The target is a LysR family transcriptional regulator from an unclassified Pseudomonas, and the sequence used may represent a single domain. Its binding site combines a helical surface with neighbouring loops. The binder is a 64-residue minibinder that presents two helices to this site.

Target sequence: MSQGPAATTLPPRSFGALKISSRQITLLNALGEFGNLRRAATAMHTTQPAASLLLQQLEERLGVRLFERLPRGMQPTLYGEVMIRYAQGALHEFEQAQAQIAELERGAMGRAPSAA

Starting binder sequence: MSERERRRRKMRLVRELRRFLPRVYRLIFLESDGDDDGAASAEAVRLFRGIASAAREVMARILQ

Modelled complex:
């Protein structure tokens, strides 16, 4: 009979390899568009504390600040500009794929199928 | 604004971006815990390529 890991070493892989979640991509796009955490949170259908935490976690993983808190709102840093553009590219790739799928569906309806 | 000062600022920003990319590379490929396949995964390569491409675009804008 073996006990669970109650007294064993702590195995926690704190973060693992860096990954950028879809929610983080959405957040970066919203912050790039609005420059305002409250509006970004509203656009993402979440709360401002949740959006703030999501951003903070990304900044901590990257080891850089992506935005500066100013009296008038949030302004991207140099690294923030990079990450916003990355997130915009990821969103545009998704949108391009959807447009290509729609084009294929339209072509299939407007011309004979290639086989069978 | 002086052209010399503008060029110096641009070069500083380029150096900062150059230091950021090795950090991202390490976070994606070298800090993968417990599984060495993470360093070679297609997802990891795609993520790094996307961030590097974005950094290049930002750099091009700064130098323009």
């Amino acid at each position: 009979m073996s006990q669970g890991p109650a007294a064993t070493t702590l195995p926690p892989r704190s973060f693992g390899a860096l990954k950028i979640s879809s929610r983080q991509i959405t957040l970066l796009n919203a912050l790039g568009e609005f420059g305002n955490l409250r509006r970004a949170a509203t656009a993402m259908h979440t709360t401002q504390p949740a959006a703030s935490l999501l951003l903070q976690q990304l900044e901590e993983r990257l080891g850089v600040r992506l935005f500066e808190r100013l009296p008038r709102g949030m302004q991207p840093t140099l690294y923030g500009e990079v990450m916003i553009r990355y997130a915009q590219g990821a969103l545009h790739e998704f949108e391009q794929a959807q447009a290509q799928i729609a084009e294929l569906e339209r072509g299939a309806m407007g011309r004979a199928p290639s086989a069978a | 604004m002086s052209e010399r000062e503008r060029r110096r600022r641009k070069m500083r920003l380029v150096r900062e971006l150059r230091r950021f990319l090795p950090r991202v590379y390490r976070l994606i490929f070298l800090e993968s815990d417990g599984d060495d396949d993470g360093a070679a995964s297609a997802e990891a390569v795609r993520l790094f390529r996307g961030i590097a491409s974005a950094a290049r675009e930002v750099m091009a804008r700064i130098l323009q």

Every structure and binding effect described here is a computational prediction, not a measurement. Each trial makes substitutions in the best binder so far, the incumbent, and is judged against it. The starting design is the first incumbent.

## Trial 1: Position 51

Ile51Lys replaces a second-helix residue that rests against the target's Met83 and Tyr86. Its predicted effect on binding is a large reduction, and the variant has no reliable pose. A charged amine is probably ill suited to the nonpolar surface that isoleucine covers.

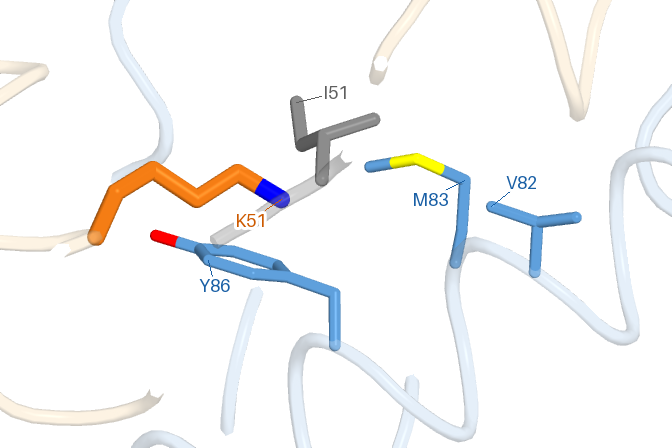
Ile51Lys beside the target's Val82, Met83 and Tyr86, with the old side chain gray, the new one orange and target residues blue. Only one of the repeated predictions is pictured each time, with dashes for its possible hydrogen bonds; the text counts only contacts that most of the models share.

## Trial 2: Position 50

Gly50Val adds a side chain where the second helix only grazes the target's Tyr86. The variant is predicted to bind far worse and cannot be placed with confidence. Branched valine may crowd the tyrosine or disturb the helix.

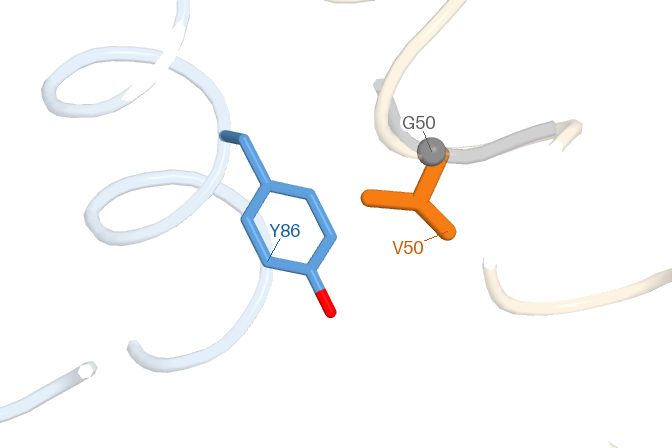
Gly50Val with the target's Tyr86.

## Trial 3: Position 57

Glu57Tyr removes a second-helix carboxylate that lies against the target's Arg85 and forms a salt bridge with it. The modelled binding is much looser, with no dependable pose. Tyrosine cannot supply the charge pair, but without a structure the cause remains uncertain.

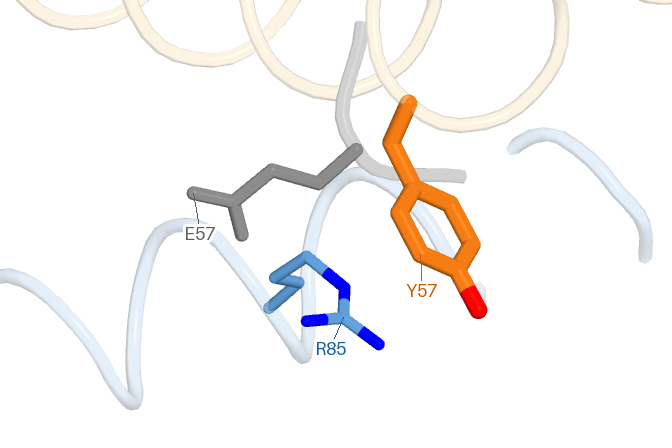
Glu57Tyr with the target's Arg85.

## Trial 4: Position 47

Leu47Ala shortens a second-helix residue that contacts the target's Leu18, Ile20 and Tyr86. With it in place, the binder is predicted to fall far below the incumbent. Alanine merely brushes Tyr86, and the binder's Leu27 and Ile28 lose their hold on target Leu18, including Leu27's backbone hydrogen bond. Leu47 thus appears to support a whole cluster around the target's loop.

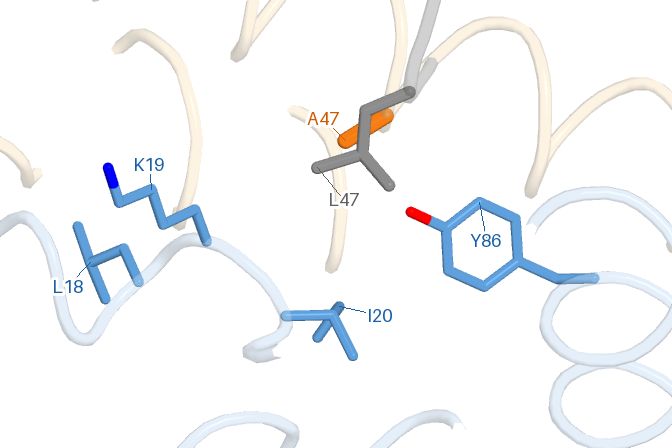
Leu47Ala with the target's Leu18, Lys19, Ile20 and Tyr86.

## Trial 5: Positions 13, 16 and 47

Leu13Phe+Glu16Met+Leu47Trp alters both helices. In the first, Leu13 lies on the target's Leu78 and Glu16 skims Leu78 and Tyr79; in the second, Leu47 meets the target's Leu18, Ile20 and Tyr86. The computed effect is a large reduction in binding, and no convincing pose emerges. Tryptophan may overfill the leucine's space, although the three substitutions cannot be separated.

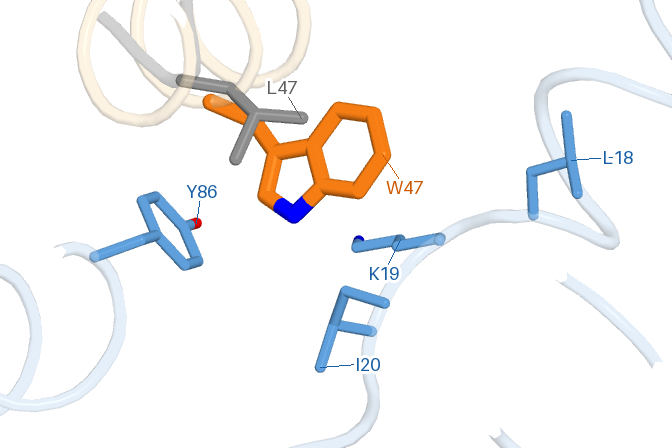
Leu47Trp with the target's Leu18, Lys19, Ile20 and Tyr86.

## Trial 6: Positions 13, 20 and 27

Leu13Lys+Phe20Glu+Leu27Phe changes three first-helix contacts. Leu13 touches the target's Leu78, Phe20 covers its Tyr79 and Val82, and Leu27 sits against its Leu18 and Leu62, sharing a backbone hydrogen bond with Leu18. This variant is expected to bind far worse and has no trustworthy pose. New charges on a nonpolar face and added bulk at position 27 are both plausible causes.

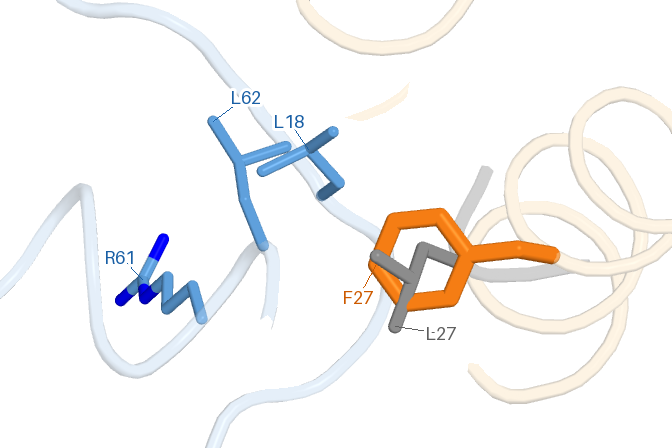
Leu27Phe with the target's Leu18, Arg61 and Leu62.

## Trial 7: Position 47

Leu47Arg puts a long, charged side chain in place of the leucine lying among the target's Leu18, Ile20 and Tyr86. The sequence is predicted to bind more loosely. Arginine donates a hydrogen bond to the backbone of target Leu18 but gives up the leucine's packing. As with alanine, the likely cost is the loss of a well-fitted hydrophobic group, which one polar bond does not repay.

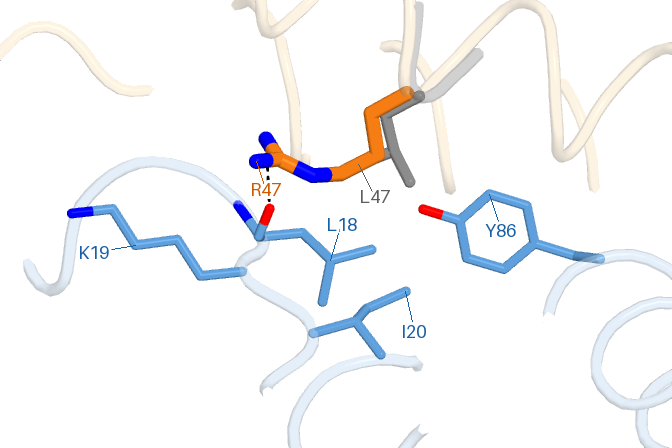
Leu47Arg with the target's Leu18, Lys19, Ile20 and Tyr86.

## Trial 8: Position 44

Ala44Arg changes a second-helix residue with no persistent target contact. With it in place, the binder outperforms the incumbent in the prediction and succeeds it. Arginine makes no lasting contact either, so the interface does not explain the gain. An effect on the binder's own fold is possible.

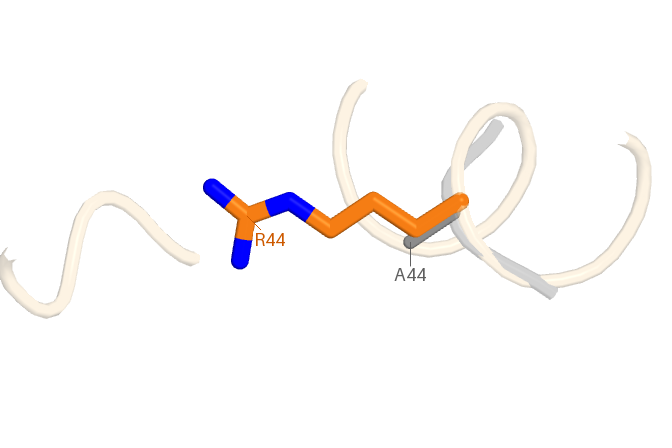
Ala44Arg, with no target residue close enough to draw.

## Trial 9: Positions 23 and 27

Arg23Gln+Leu27Phe acts on the first helix. Arg23 lightly touches the target's Leu62, Gly63 and Val64, while Leu27 contacts its Leu62 and both the side chain and backbone of its Leu18. The predicted effect is a large reduction in binding.

Gln23 keeps the same light contacts. Phe27 lies against the target's Lys19, Ile20, Arg61 and Leu62, and its backbone hydrogen bond moves to Lys19. Neither it nor the binder's Ile28 now packs against target Leu18. The ring may push the loop out of register, although the trial does not isolate it.

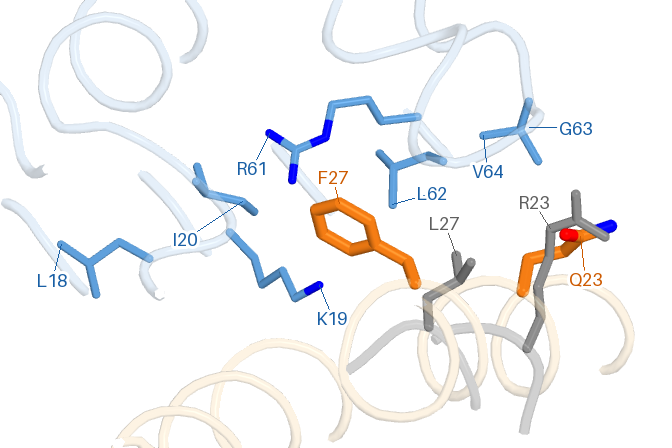
Arg23Gln+Leu27Phe with the target's Leu18 to Ile20 and Arg61 to Val64.

## Trial 10: Position 27

Leu27Thr places a smaller, polar residue at the contact with the target's Leu18 and Leu62. The variant is modelled as binding far worse. Threonine still touches Leu18 but loses Leu62 and the backbone hydrogen bond, while the binder's Arg23 gains a bond to the backbone of target Gly63. Leucine's shape seems necessary to span the two target leucines.

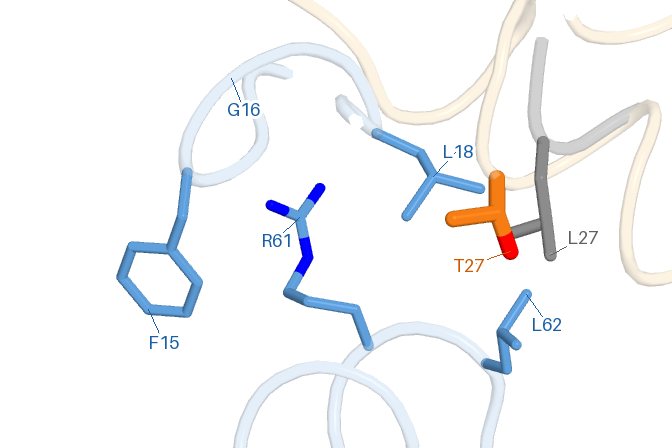
Leu27Thr with the target's Phe15, Gly16, Leu18, Arg61 and Leu62.

## Trial 11: Position 16

Glu16Tyr introduces a ring where the first helix just reaches the target's Leu78 and Tyr79. The computed binding is looser. Tyr16 packs against both residues and makes a backbone hydrogen bond to Tyr79. The binder's Phe20 gains target Val82 but leaves Val64, and the binder's Ile62 reaches target Leu78. The ring may win its contacts by disturbing the fit of its neighbours.

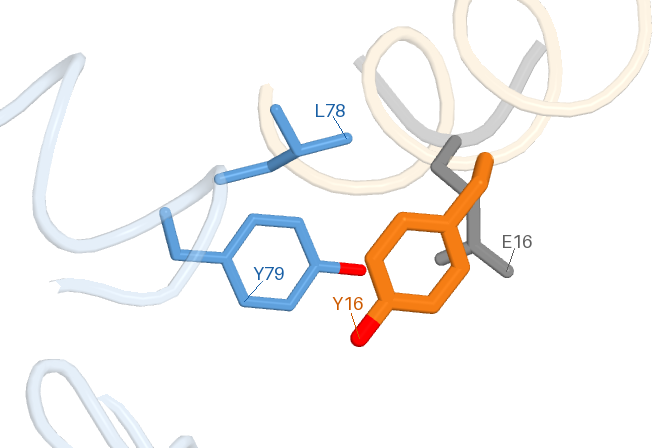
Glu16Tyr with the target's Leu78 and Tyr79.

## Trial 12: Positions 13, 16 and 33

Leu13Glu+Glu16Ala+Asp33Glu alters two helical residues and one in the connecting loop. Leu13 rests on the target's Leu78, Glu16 grazes its Leu78 and Tyr79, and Asp33 brushes its Ser14. The binder is predicted to outperform the incumbent, and all three substitutions are carried forward alongside Arg44.

Glu13 still lies on Leu78, Ala16 remains a marginal contact, and Glu33 has no consistent partner. These small differences do not account for the gain or assign it to one substitution. Glutamate's methylene groups may suffice to cover Leu78.

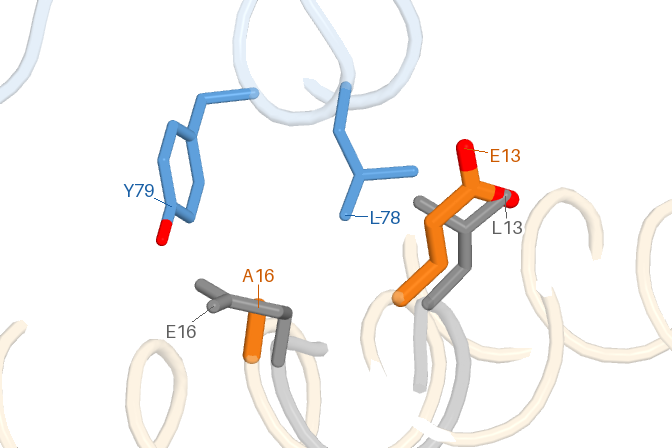
Leu13Glu+Glu16Ala with the target's Leu78 and Tyr79.

## Trial 13: Position 32

Ser32Gly removes a loop side chain that sits against the target's Ala17. The predicted effect on binding is neutral, so the incumbent stays. Glycine only skims the target's Gly16, which suggests that the serine contact contributes little.

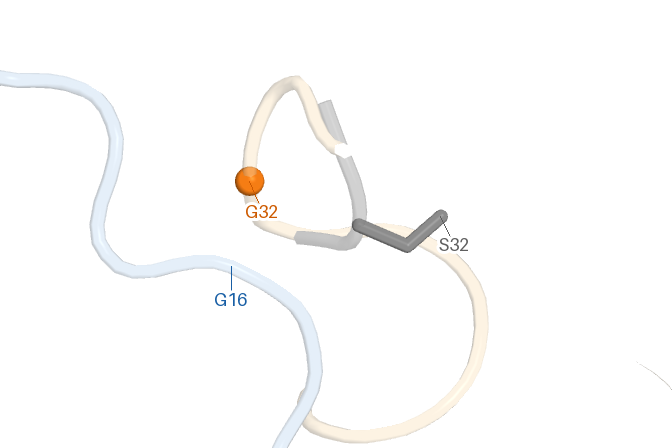
Ser32Gly with the target's Gly16.

## Trial 14: Positions 18 and 56

Arg18Gln+Arg56Glu replaces one arginine in each helix, neither in regular contact with the target. The variant is predicted to bind better and becomes the incumbent. The new residues also stay clear of the target, but the binder's Leu17 gains contact with target Tyr79 and Val82, and its Val58 with target Arg85. Lower positive charge may ease repulsion from the site's basic residues or help the helices settle, though neither substitution is tested alone.

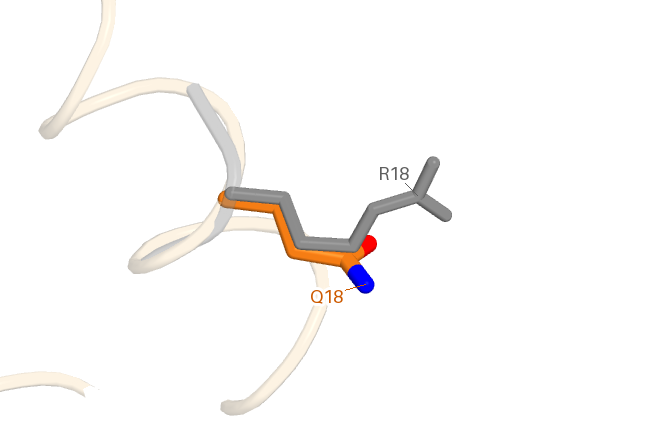
Arg18Gln, with no target residue close enough to draw.

## Trial 15: Positions 23, 50 and 54

Arg23Glu+Gly50Lys+Ala54Ser changes three residues. Arg23 grazes the target's Leu62 and Gly63, Gly50 grazes its Tyr86, and Ala54 nestles against its Val82, Arg85 and Tyr86. The sequence is expected to bind much more loosely.

The pose shifts, bringing Glu23 onto target Leu10. Lys50 lies on Tyr86 and pairs with target Glu93, while Ser54 bonds to the Tyr86 backbone but leaves Val82. The binder's Leu17 loses target Tyr79 and Val82, and its Phe20 loses Val64. The new polar bonds apparently fail to offset this lost packing, though no single substitution can be blamed.

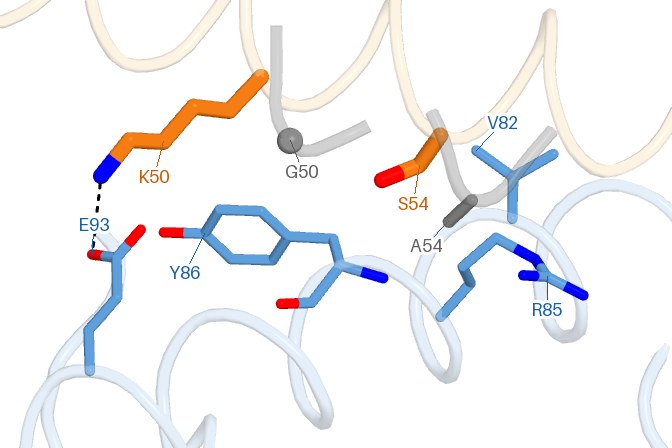
Gly50Lys+Ala54Ser with the target's Val82, Arg85, Tyr86 and Glu93.

## Trial 16: Position 57

Glu57Tyr is now made in the current incumbent, where Glu57 still forms its salt bridge with the target's Arg85. The binder matches the incumbent in predicted binding, and the substitution is not kept. Tyr57 lies against Arg85, while the binder's Glu31 gains a backbone hydrogen bond with target Ala17 and a salt bridge with target Arg61. Given the large loss in trial 3, the Glu57 bridge seems dispensable only when the rest of the interface can compensate.

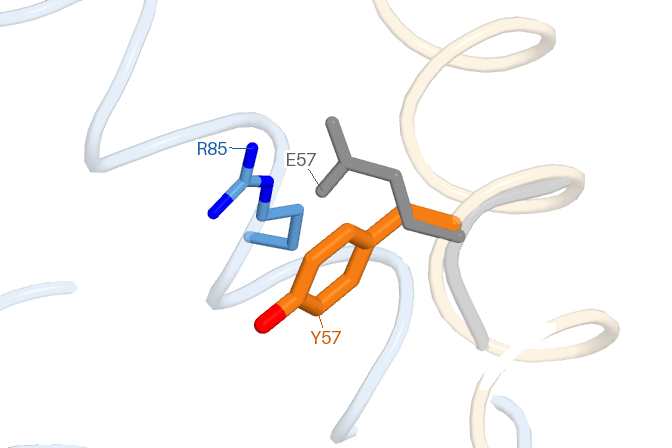
Glu57Tyr with the target's Arg85.

## Trial 17: Positions 13 and 23

Glu13Asp+Arg23His shortens two first-helix side chains, the first resting on the target's Leu78 and the second brushing its Leu62 and Gly63. The modelled effect is a reduction in binding. Asp13 keeps Leu78, but the binder moves and His23 meets target Pro11. As in trial 15, the binder's Leu17 and Phe20 lose contacts. Arg23 may help set the pose, but it is never changed alone.

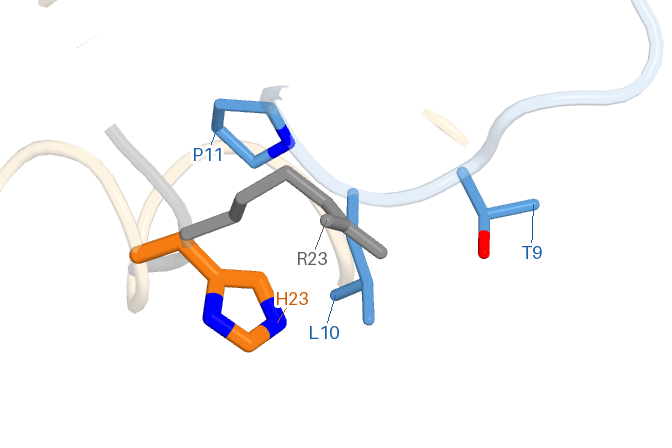
Arg23His with the target's Thr9, Leu10 and Pro11.

## Trial 18: Position 16

Ala16Met lengthens a residue that only just touches the target's Tyr79. The variant is predicted to bind about as well, and alanine is retained. Methionine packs against target Leu78 and Tyr79, perhaps flexing where tyrosine could not. Neither larger residue suggests that extra contact here is useful.

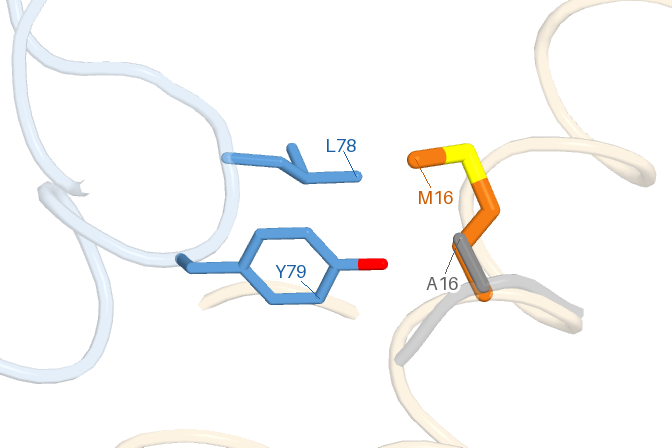
Ala16Met with the target's Leu78 and Tyr79.

## Trial 19: Position 27

Leu27Met exchanges the leucine that contacts the target's Leu18 and Leu62 for an unbranched residue of similar size. The computed binding is looser. The pose shifts and Met27 lies on target Phe15, losing both leucines and the backbone hydrogen bond. The binder's Leu17 also leaves target Tyr79 and Val82, and its Phe20 leaves Val64. Hydrophobicity alone seems insufficient without leucine's shape.

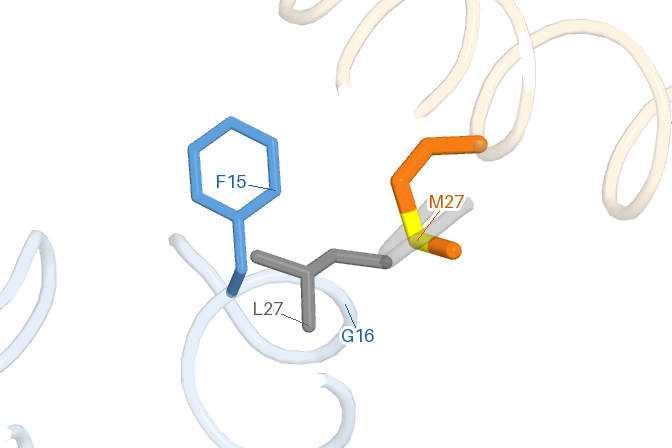
Leu27Met with the target's Phe15 and Gly16.

## The final design

The best design is the incumbent from trial 14, carrying Leu13Glu+Glu16Ala+Arg18Gln+Asp33Glu+Ala44Arg+Arg56Glu. It is predicted to bind far better than the starting design, and its interface is modelled with confidence.

Final binder sequence: MSERERRRRKMREVRALQRFLPRVYRLIFLESEGDDDGAASAERVRLFRGIASAAEEVMARILQ

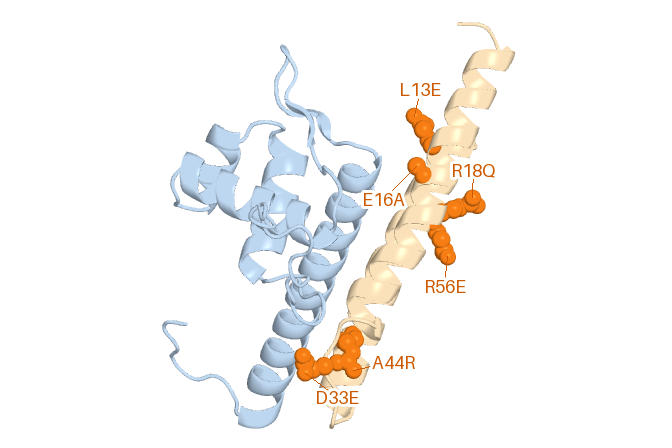
The final complex, with the target pale blue, the binder pale orange and side chains that differ from the start as orange spheres.

The predictions favor a closely fitted, mostly nonpolar interface. Binder positions 27 and 47 prefer leucine, which together with Ile28 holds the target's Leu18, while position 51 suits a hydrophobic residue against the target's Met83 and Tyr86. The binder's Leu17, Phe20, Ala54, Ala55 and Val58 cover the surface around target Tyr79 and Val82, although none is tested alone. Glycine is favored over valine at position 50. At the edge, the binder's Glu57 and Arg61 pair with the target's Arg85 and Glu81, respectively, and glutamate is the safer choice at 57. Positions 13, 16 and 32 allow more latitude.

The changes to avoid are charge at binder positions 47 and 51, a much smaller side chain at 27 or 47, tyrosine at 16, and anything that draws the first helix toward the target's Phe15. The predicted gains come from preserving the central contacts while adjusting residues at or beyond the rim.